Target, mycobacterial lipoprotein LpqH: MITTTPASAAPAPPGQSSGTPTETQAVAGGARLTIDGKSEDFKGQLSCTTSAETTNIVISQPTATIAIAMSQDASNVQSVGIGRVDGVSLSFQEHAAGVEAKATKDGNNYEIKGTAIGYDKDNPDKQITESFEIQVTCP

Starting nanobody, numbered sequentially along the chain: EVQLVESGGGQVETGGSLRLSCQASGSTDSIFLMAWFRQRPGKEREFVATIFVKTGVTTYGSSVKGRFTISRDNAKSTVYLQMNSLKPEDTAVYYCYAVLPGGDSWGQGTQVTVSS

A model of the two together, with the target as the first chain:
């Protein structure tokens, strides 16, 4: 019997193109989410994808999602969304008035921090601005 | 504000295919992520698929990867879920979901029933 070496790394075939968007299967993972200084572990399915122009990070739970779009090198944050079924949802968009966001990248470690806009479900006429920090390590 | 309306649900046999649509209306230019979730009988709502509007990047739940495809028609502000190789466990109410400045929006859901 001939024993083949198991593929020990997520083996993309050699010579596969990089720099174009590819479909990425989500894996178990998470982020540390801080909103107005209160931190929590946001565990779920994690997807990190880098294309020629952008890096995109999604962490999904059954009823909540963190989604981040930034430039490939993380020098410019384009969008951040923190969506929750039963809570205040927060979003940041590049160039939106009154909010800012910055990212730092250290190897596979990302930190995204800034301010985002939300609305209280009980008082939908009132805009809320909250600080946020997301720390996530991509595989 | 954005309103989301799902369509395309119905009954289909095991192994069949179905295509769901979600039409967004209102201030749709601000949507930056769209997604599908589902709620199976007796279960919590669960993630199915996402698409980033700007980049087209997609991600899928493990139970549907390789069988379902999310896509978007930017000209119509419509997101689709192509569901192939359907199984009875795919029976659920499917919800469209969007994230935009100021929060998220949910559709009212469309029923998908997969019969043996």

All structures and binding effects described here are computed, not measured.

## Trial 1: Gly103

If p.Gly103Tyr is introduced into the binder, binding is predicted to weaken. A bulky ring replaces a flexible CDR3 glycine, but neither design is placed reliably on LpqH, so contacts cannot explain the loss. The starting nanobody remains the template, the best design so far.

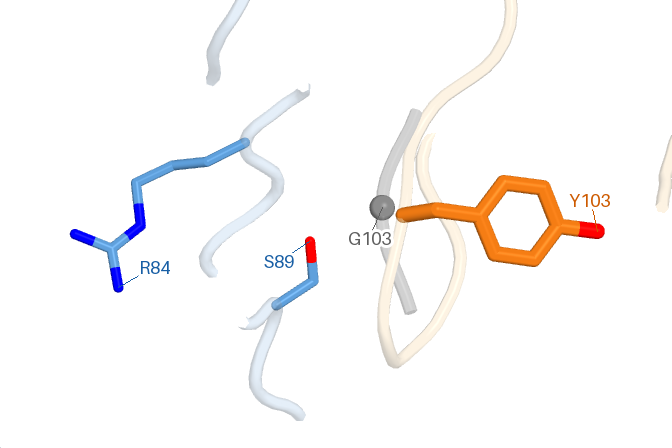
Mutation p.Gly103Tyr (old side chain gray, new orange) with target Arg84 and Ser89 (blue), the old binder overlaid on the new pose. Throughout, dashed lines are the polar contacts of just the one model drawn; a bond that most other predictions lack is treated as absent in the text.

## Trial 2: Phe52

Computed against the template, p.Phe52Gly is negative for binding. It strips an aromatic side chain from CDR2, although the binding geometry is too uncertain to identify a lost contact.

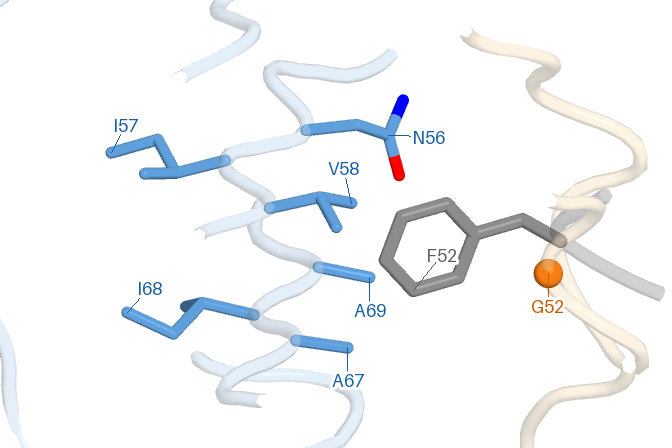
Mutation p.Phe52Gly with target Asn56, Val58, Ala67 and Ile68.

## Trial 3: Asp104

In terms of predicted binding, p.Asp104Leu is a step backward. A CDR3 carboxylate becomes a hydrocarbon, again without a dependable model of the complex.

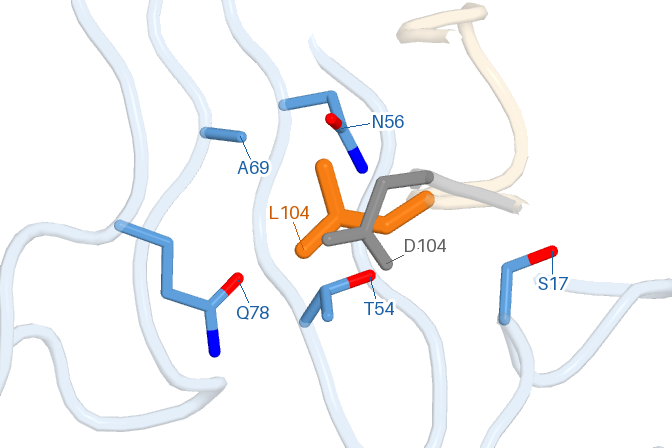
Mutation p.Asp104Leu with target Thr54, Asn56 and Gln78, the old binder overlaid on the new pose.

## Trial 4: Phe32, Leu33 and Leu100

If p.Phe32Tyr + p.Leu33Met + p.Leu100Val is introduced, binding is expected to weaken. These conservative CDR1 and CDR3 mutations leave the pose unresolved, and their effects cannot be separated.

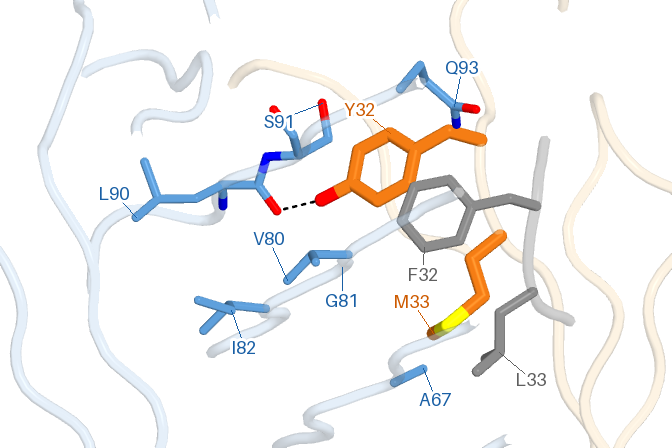
Mutations p.Phe32Tyr + p.Leu33Met with target Ala67, Gly81, Ser91 and Gln93.

## Trial 5: Gly103

The computed effect of p.Gly103Ser on binding is negative. With both small and large replacements disfavored, CDR3 may benefit from glycine's backbone freedom here, though no reliable structure supports this.

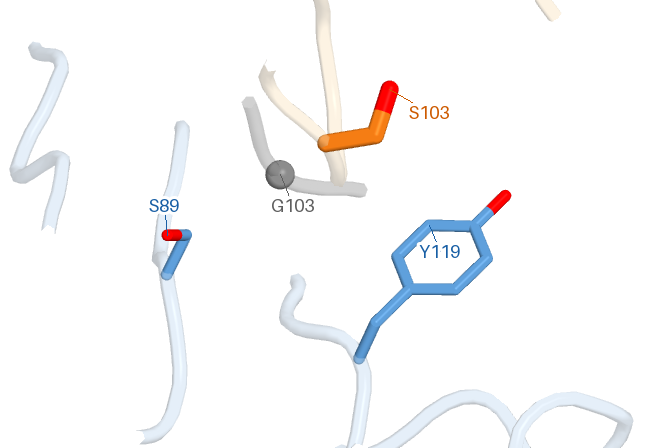
Mutation p.Gly103Ser with target Ser89 and Tyr119.

## Trial 6: Val99

For predicted binding, p.Val99Leu is a large improvement over the template. The binder now adopts a well-defined pose, with its CDR3 Leu99 resting against target Gly81. Glycine leaves the strand backbone exposed, and the longer leucine may reach it more easily in this design. The variant becomes the template.

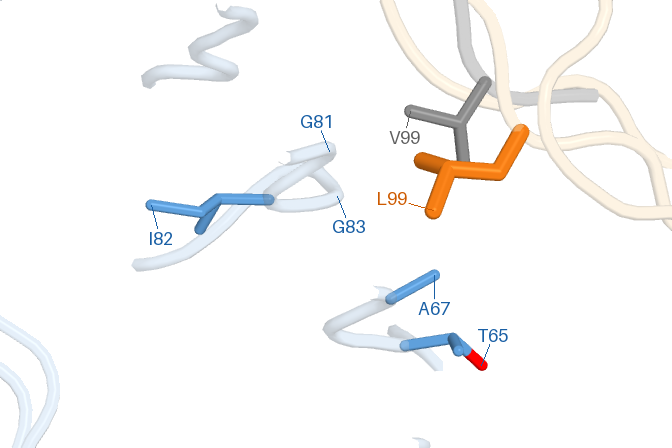
Mutation p.Val99Leu with target Thr65, Ala67 and Gly81.

## Trial 7: Phe32, Leu33 and Thr58

With p.Phe32Tyr + p.Leu33Phe + p.Thr58Val, binding is predicted to weaken sharply. In the template's CDR1, Phe32 lies against target Ser79, Gly81, Ser91 and Gln93, and Leu33 against target Ala67. In CDR2, Thr58 pairs its backbone with target Thr22 and Thr24, while its hydroxyl bonds to the Thr22 backbone. The variant has no reliable pose, possibly through CDR1 crowding or loss of that hydroxyl.

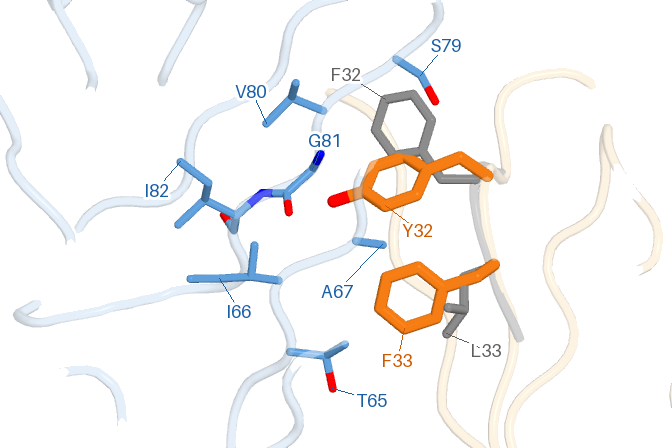
Mutations p.Phe32Tyr + p.Leu33Phe, overlaid on the template's pose, with target Ala67, Ser79 and Gly81.

## Trial 8: Phe52, Thr58 and Asp104

Computed against the template, p.Phe52Asp + p.Thr58Gly + p.Asp104Gly is strongly negative for binding. Template Phe52 covers target Asn56, Val58, Ala67 and Ile68, a largely nonpolar patch that probably suits a charge poorly. The glycines remove the side chains of binder Thr58 and Asp104, the latter touching target Gly83 and hydrogen-bonding to the Arg84 backbone. Any of these changes could explain why the pose becomes uncertain.

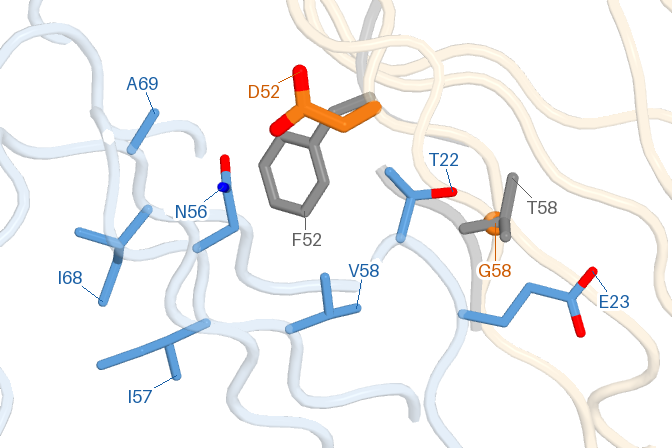
Mutations p.Phe52Asp + p.Thr58Gly, overlaid on the template's pose, with target Thr22, Asn56, Val58 and Ile68.

## Trial 9: Phe32

In terms of modelled binding, p.Phe32Asp is a large step backward. A short, charged group replaces the ring spanning target Ser79, Gly81, Ser91 and Gln93, and the binder no longer docks convincingly. Aspartate probably covers less of this surface and is costly to remove from water.

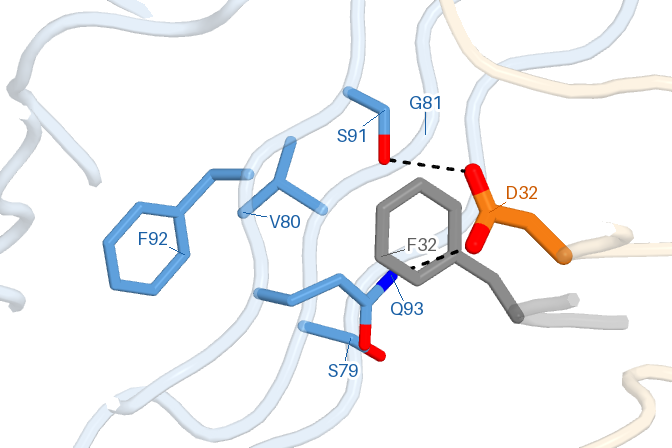
Mutation p.Phe32Asp with target Ser79, Gly81, Ser91 and Gln93.

## Trial 10: Thr58, Thr59 and Asp104

If p.Thr58Glu + p.Thr59Asn + p.Asp104Gly is introduced, binding is expected to weaken greatly. Template Thr58 pairs with the target backbone, and neighboring Thr59 hydrogen-bonds to target Thr24 and Ser47. Threonine favors extended backbones, so replacing both may disturb this pairing, but binder Asp104 also loses its carboxylate. The resulting pose is too doubtful to distinguish these causes.

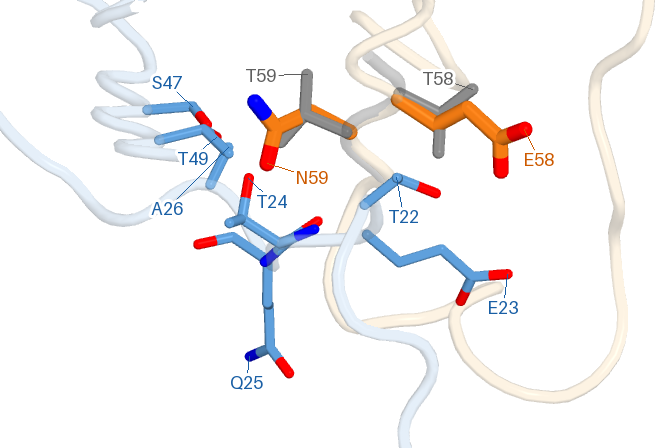
Mutations p.Thr58Glu + p.Thr59Asn, overlaid on the template's pose, with target Thr22, Thr24 and Ser47.

## Trial 11: Asp104

The computed effect of p.Asp104Ser on binding is strongly negative. This mutation alone leaves the binder without a credible pose. Serine is shorter and uncharged, and probably cannot reproduce the aspartate's hydrogen bond to the backbone of target Arg84.

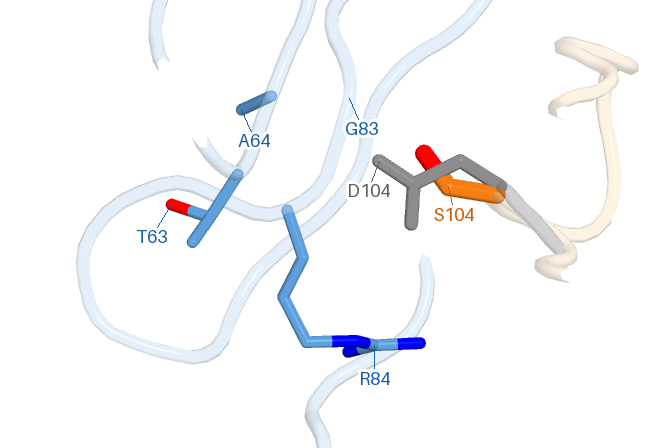
Mutation p.Asp104Ser, overlaid on the template's pose, with target Gly83 and Arg84.

## Trial 12: Phe52, Thr55 and Pro101

For predicted binding, p.Phe52Trp + p.Thr55Asn + p.Pro101Phe is a large improvement. In CDR2, Trp52 keeps the phenylalanine's contacts and extends to target Ala69, while Asn55 hydrogen-bonds to target Thr54 and Asn56, which threonine only grazes. In CDR3, Phe101 trades the proline's backbone hydrogen bond to target Ser91 for packing against Ser91, Phe92, Gln93, Ala96 and Ile117. The backbone of binder Gly102 now bonds to that serine.

Elsewhere, binder Thr58 gains a hydrogen bond to target Thr24, and binder Thr59 exchanges its bond to that residue's backbone for contact with target Ala26. Binder Val57 and Asp104 lose their packing against target Asn56 and Gly83, respectively. Broader aromatic coverage and new hydrogen bonds plausibly outweigh these losses, but no single mutation can be credited. All three enter the template.

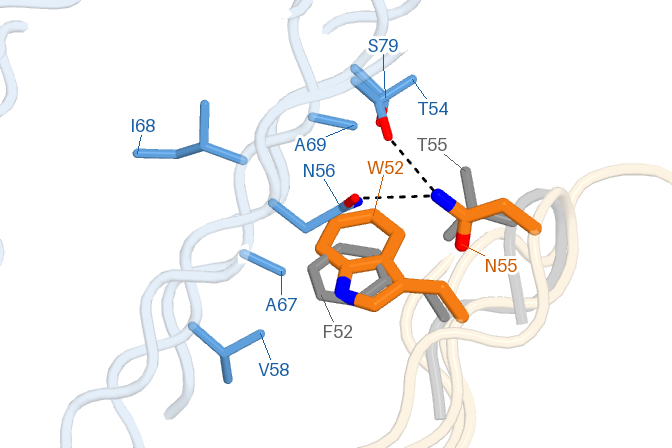
Mutations p.Phe52Trp + p.Thr55Asn with target Thr54, Asn56, Val58 and Ala69.

## Trial 13: Tyr97, Leu99 and Gly103

With p.Tyr97Glu + p.Leu99Ile + p.Gly103Ala in CDR3, binding is predicted to weaken markedly. Glu97 replaces ring packing against target Thr65 with a hydrogen bond. Ile99 meets that same threonine instead of target Ala67 and Gly81, and Ala103, like the glycine, makes only marginal contact. Lost packing or a stiffer loop could be responsible.

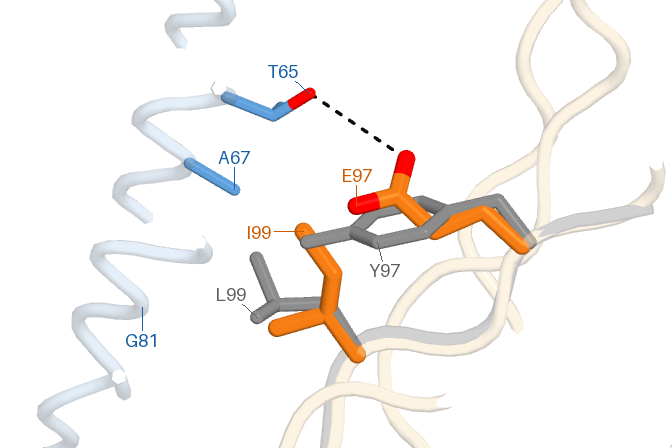
Mutations p.Tyr97Glu + p.Leu99Ile with target Thr65, Ala67 and Gly81, the old binder overlaid on the new pose.

## Trial 14: Leu33

Computed against the template, p.Leu33Val is positive for binding. In this template, CDR1 Leu33 only brushes target Val58 and Ala67, whereas valine sits against Ala67. Binder Tyr97 gains a hydrogen bond to the backbone of target Thr65, which binder Leu99 now also contacts. Binder Asp104 regains target Gly83 but loses a hydrogen bond to Ser89. The smaller side chain may let CDR3 settle more closely, and it is carried forward.

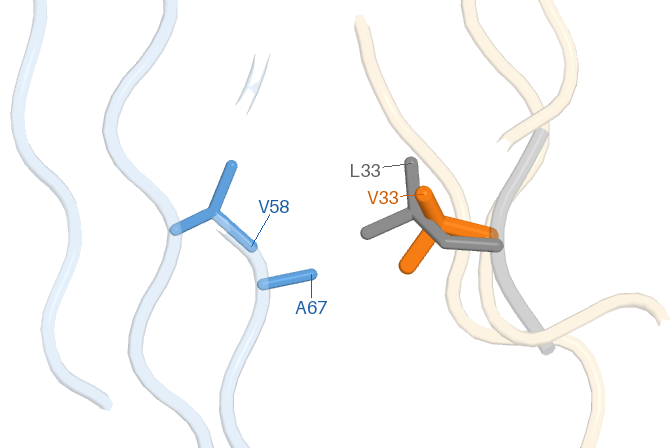
Mutation p.Leu33Val with target Val58 and Ala67.

## Trial 15: Leu99

In terms of predicted binding, p.Leu99Val is neither a clear gain nor a clear loss. Valine retains target Thr65 and Gly81 but loses Ala67, while binder Tyr97 picks up target Ala64. Leucine's earlier advantage therefore appears to depend on context, perhaps because the intervening mutations now secure the pose. The template keeps Leu99.

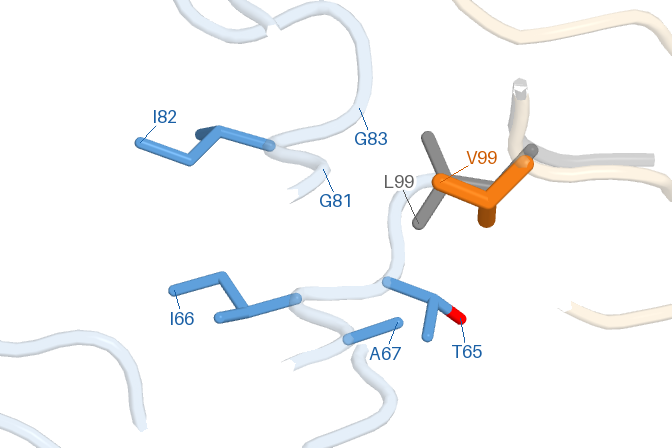
Mutation p.Leu99Val with target Thr65, Ala67 and Gly81.

## Trial 16: Asp104

If p.Asp104Tyr is introduced, binding is expected to weaken substantially. The ring contacts target Gly83, Arg84 and Val85 but forfeits the hydrogen bond to the Arg84 backbone. Binder Val33 and Phe47 also lose contact with target Ala67 and Gln45, respectively, and binder Thr58 loses its backbone pairing with target Thr22. The added bulk may displace the binder, and the mutation is not kept.

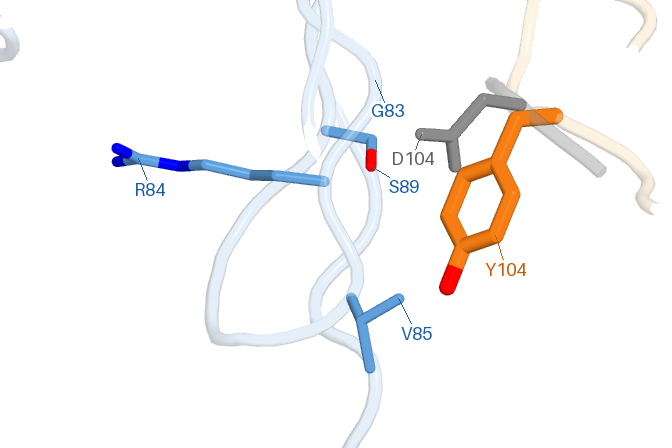
Mutation p.Asp104Tyr with target Gly83, Arg84, Val85 and Ser89.

## Final design and target preferences

The best design comes from trial 14 and carries p.Leu33Val + p.Phe52Trp + p.Thr55Asn + p.Val99Leu + p.Pro101Phe. Its interface is modelled with confidence, and its predicted binding is far better than the starting nanobody's.

Final sequence: EVQLVESGGGQVETGGSLRLSCQASGSTDSIFVMAWFRQRPGKEREFVATIWVKNGVTTYGSSVKGRFTISRDNAKSTVYLQMNSLKPEDTAVYYCYALLFGGDSWGQGTQVTVSS

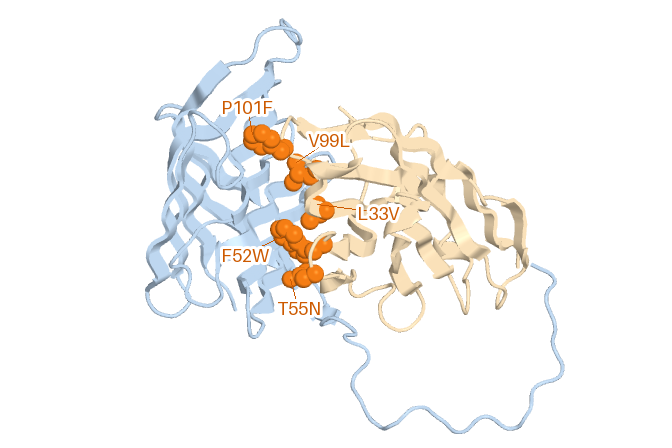
The final complex, with LpqH pale blue, the binder pale orange and side chains that differ from the start as orange spheres.

The predictions favor a binder that covers the small side chains of LpqH's strands with aromatic rings: Phe32 over target Gly81, Trp52 over target Val58 and Ala67 to Ala69, and Phe101 beside target Phe92 and Ile117. Aliphatic residues complete the packing, with valine preferred to leucine at binder position 33, and either serving at 99 in the final background.

Favored polar anchors are binder Asn55 against target Thr54 and Asn56, binder Thr58 to Tyr60 along target Thr22 to Ala26, and binder Asp104 at the target Arg84 backbone. Binder Tyr97 engages target Thr65, and framework Phe37, Glu44 and Arg45 meet target Pro62. Support for Trp52, Asn55, Thr58, Thr59, Tyr97 and Phe101 comes only from contacts and combined mutations, and the framework contacts are untested.

The predictions argue against aspartate at binder position 32, removing the ring at 52, adding a side chain at Gly103, and replacing Asp104, even with a larger residue that touches more of the target.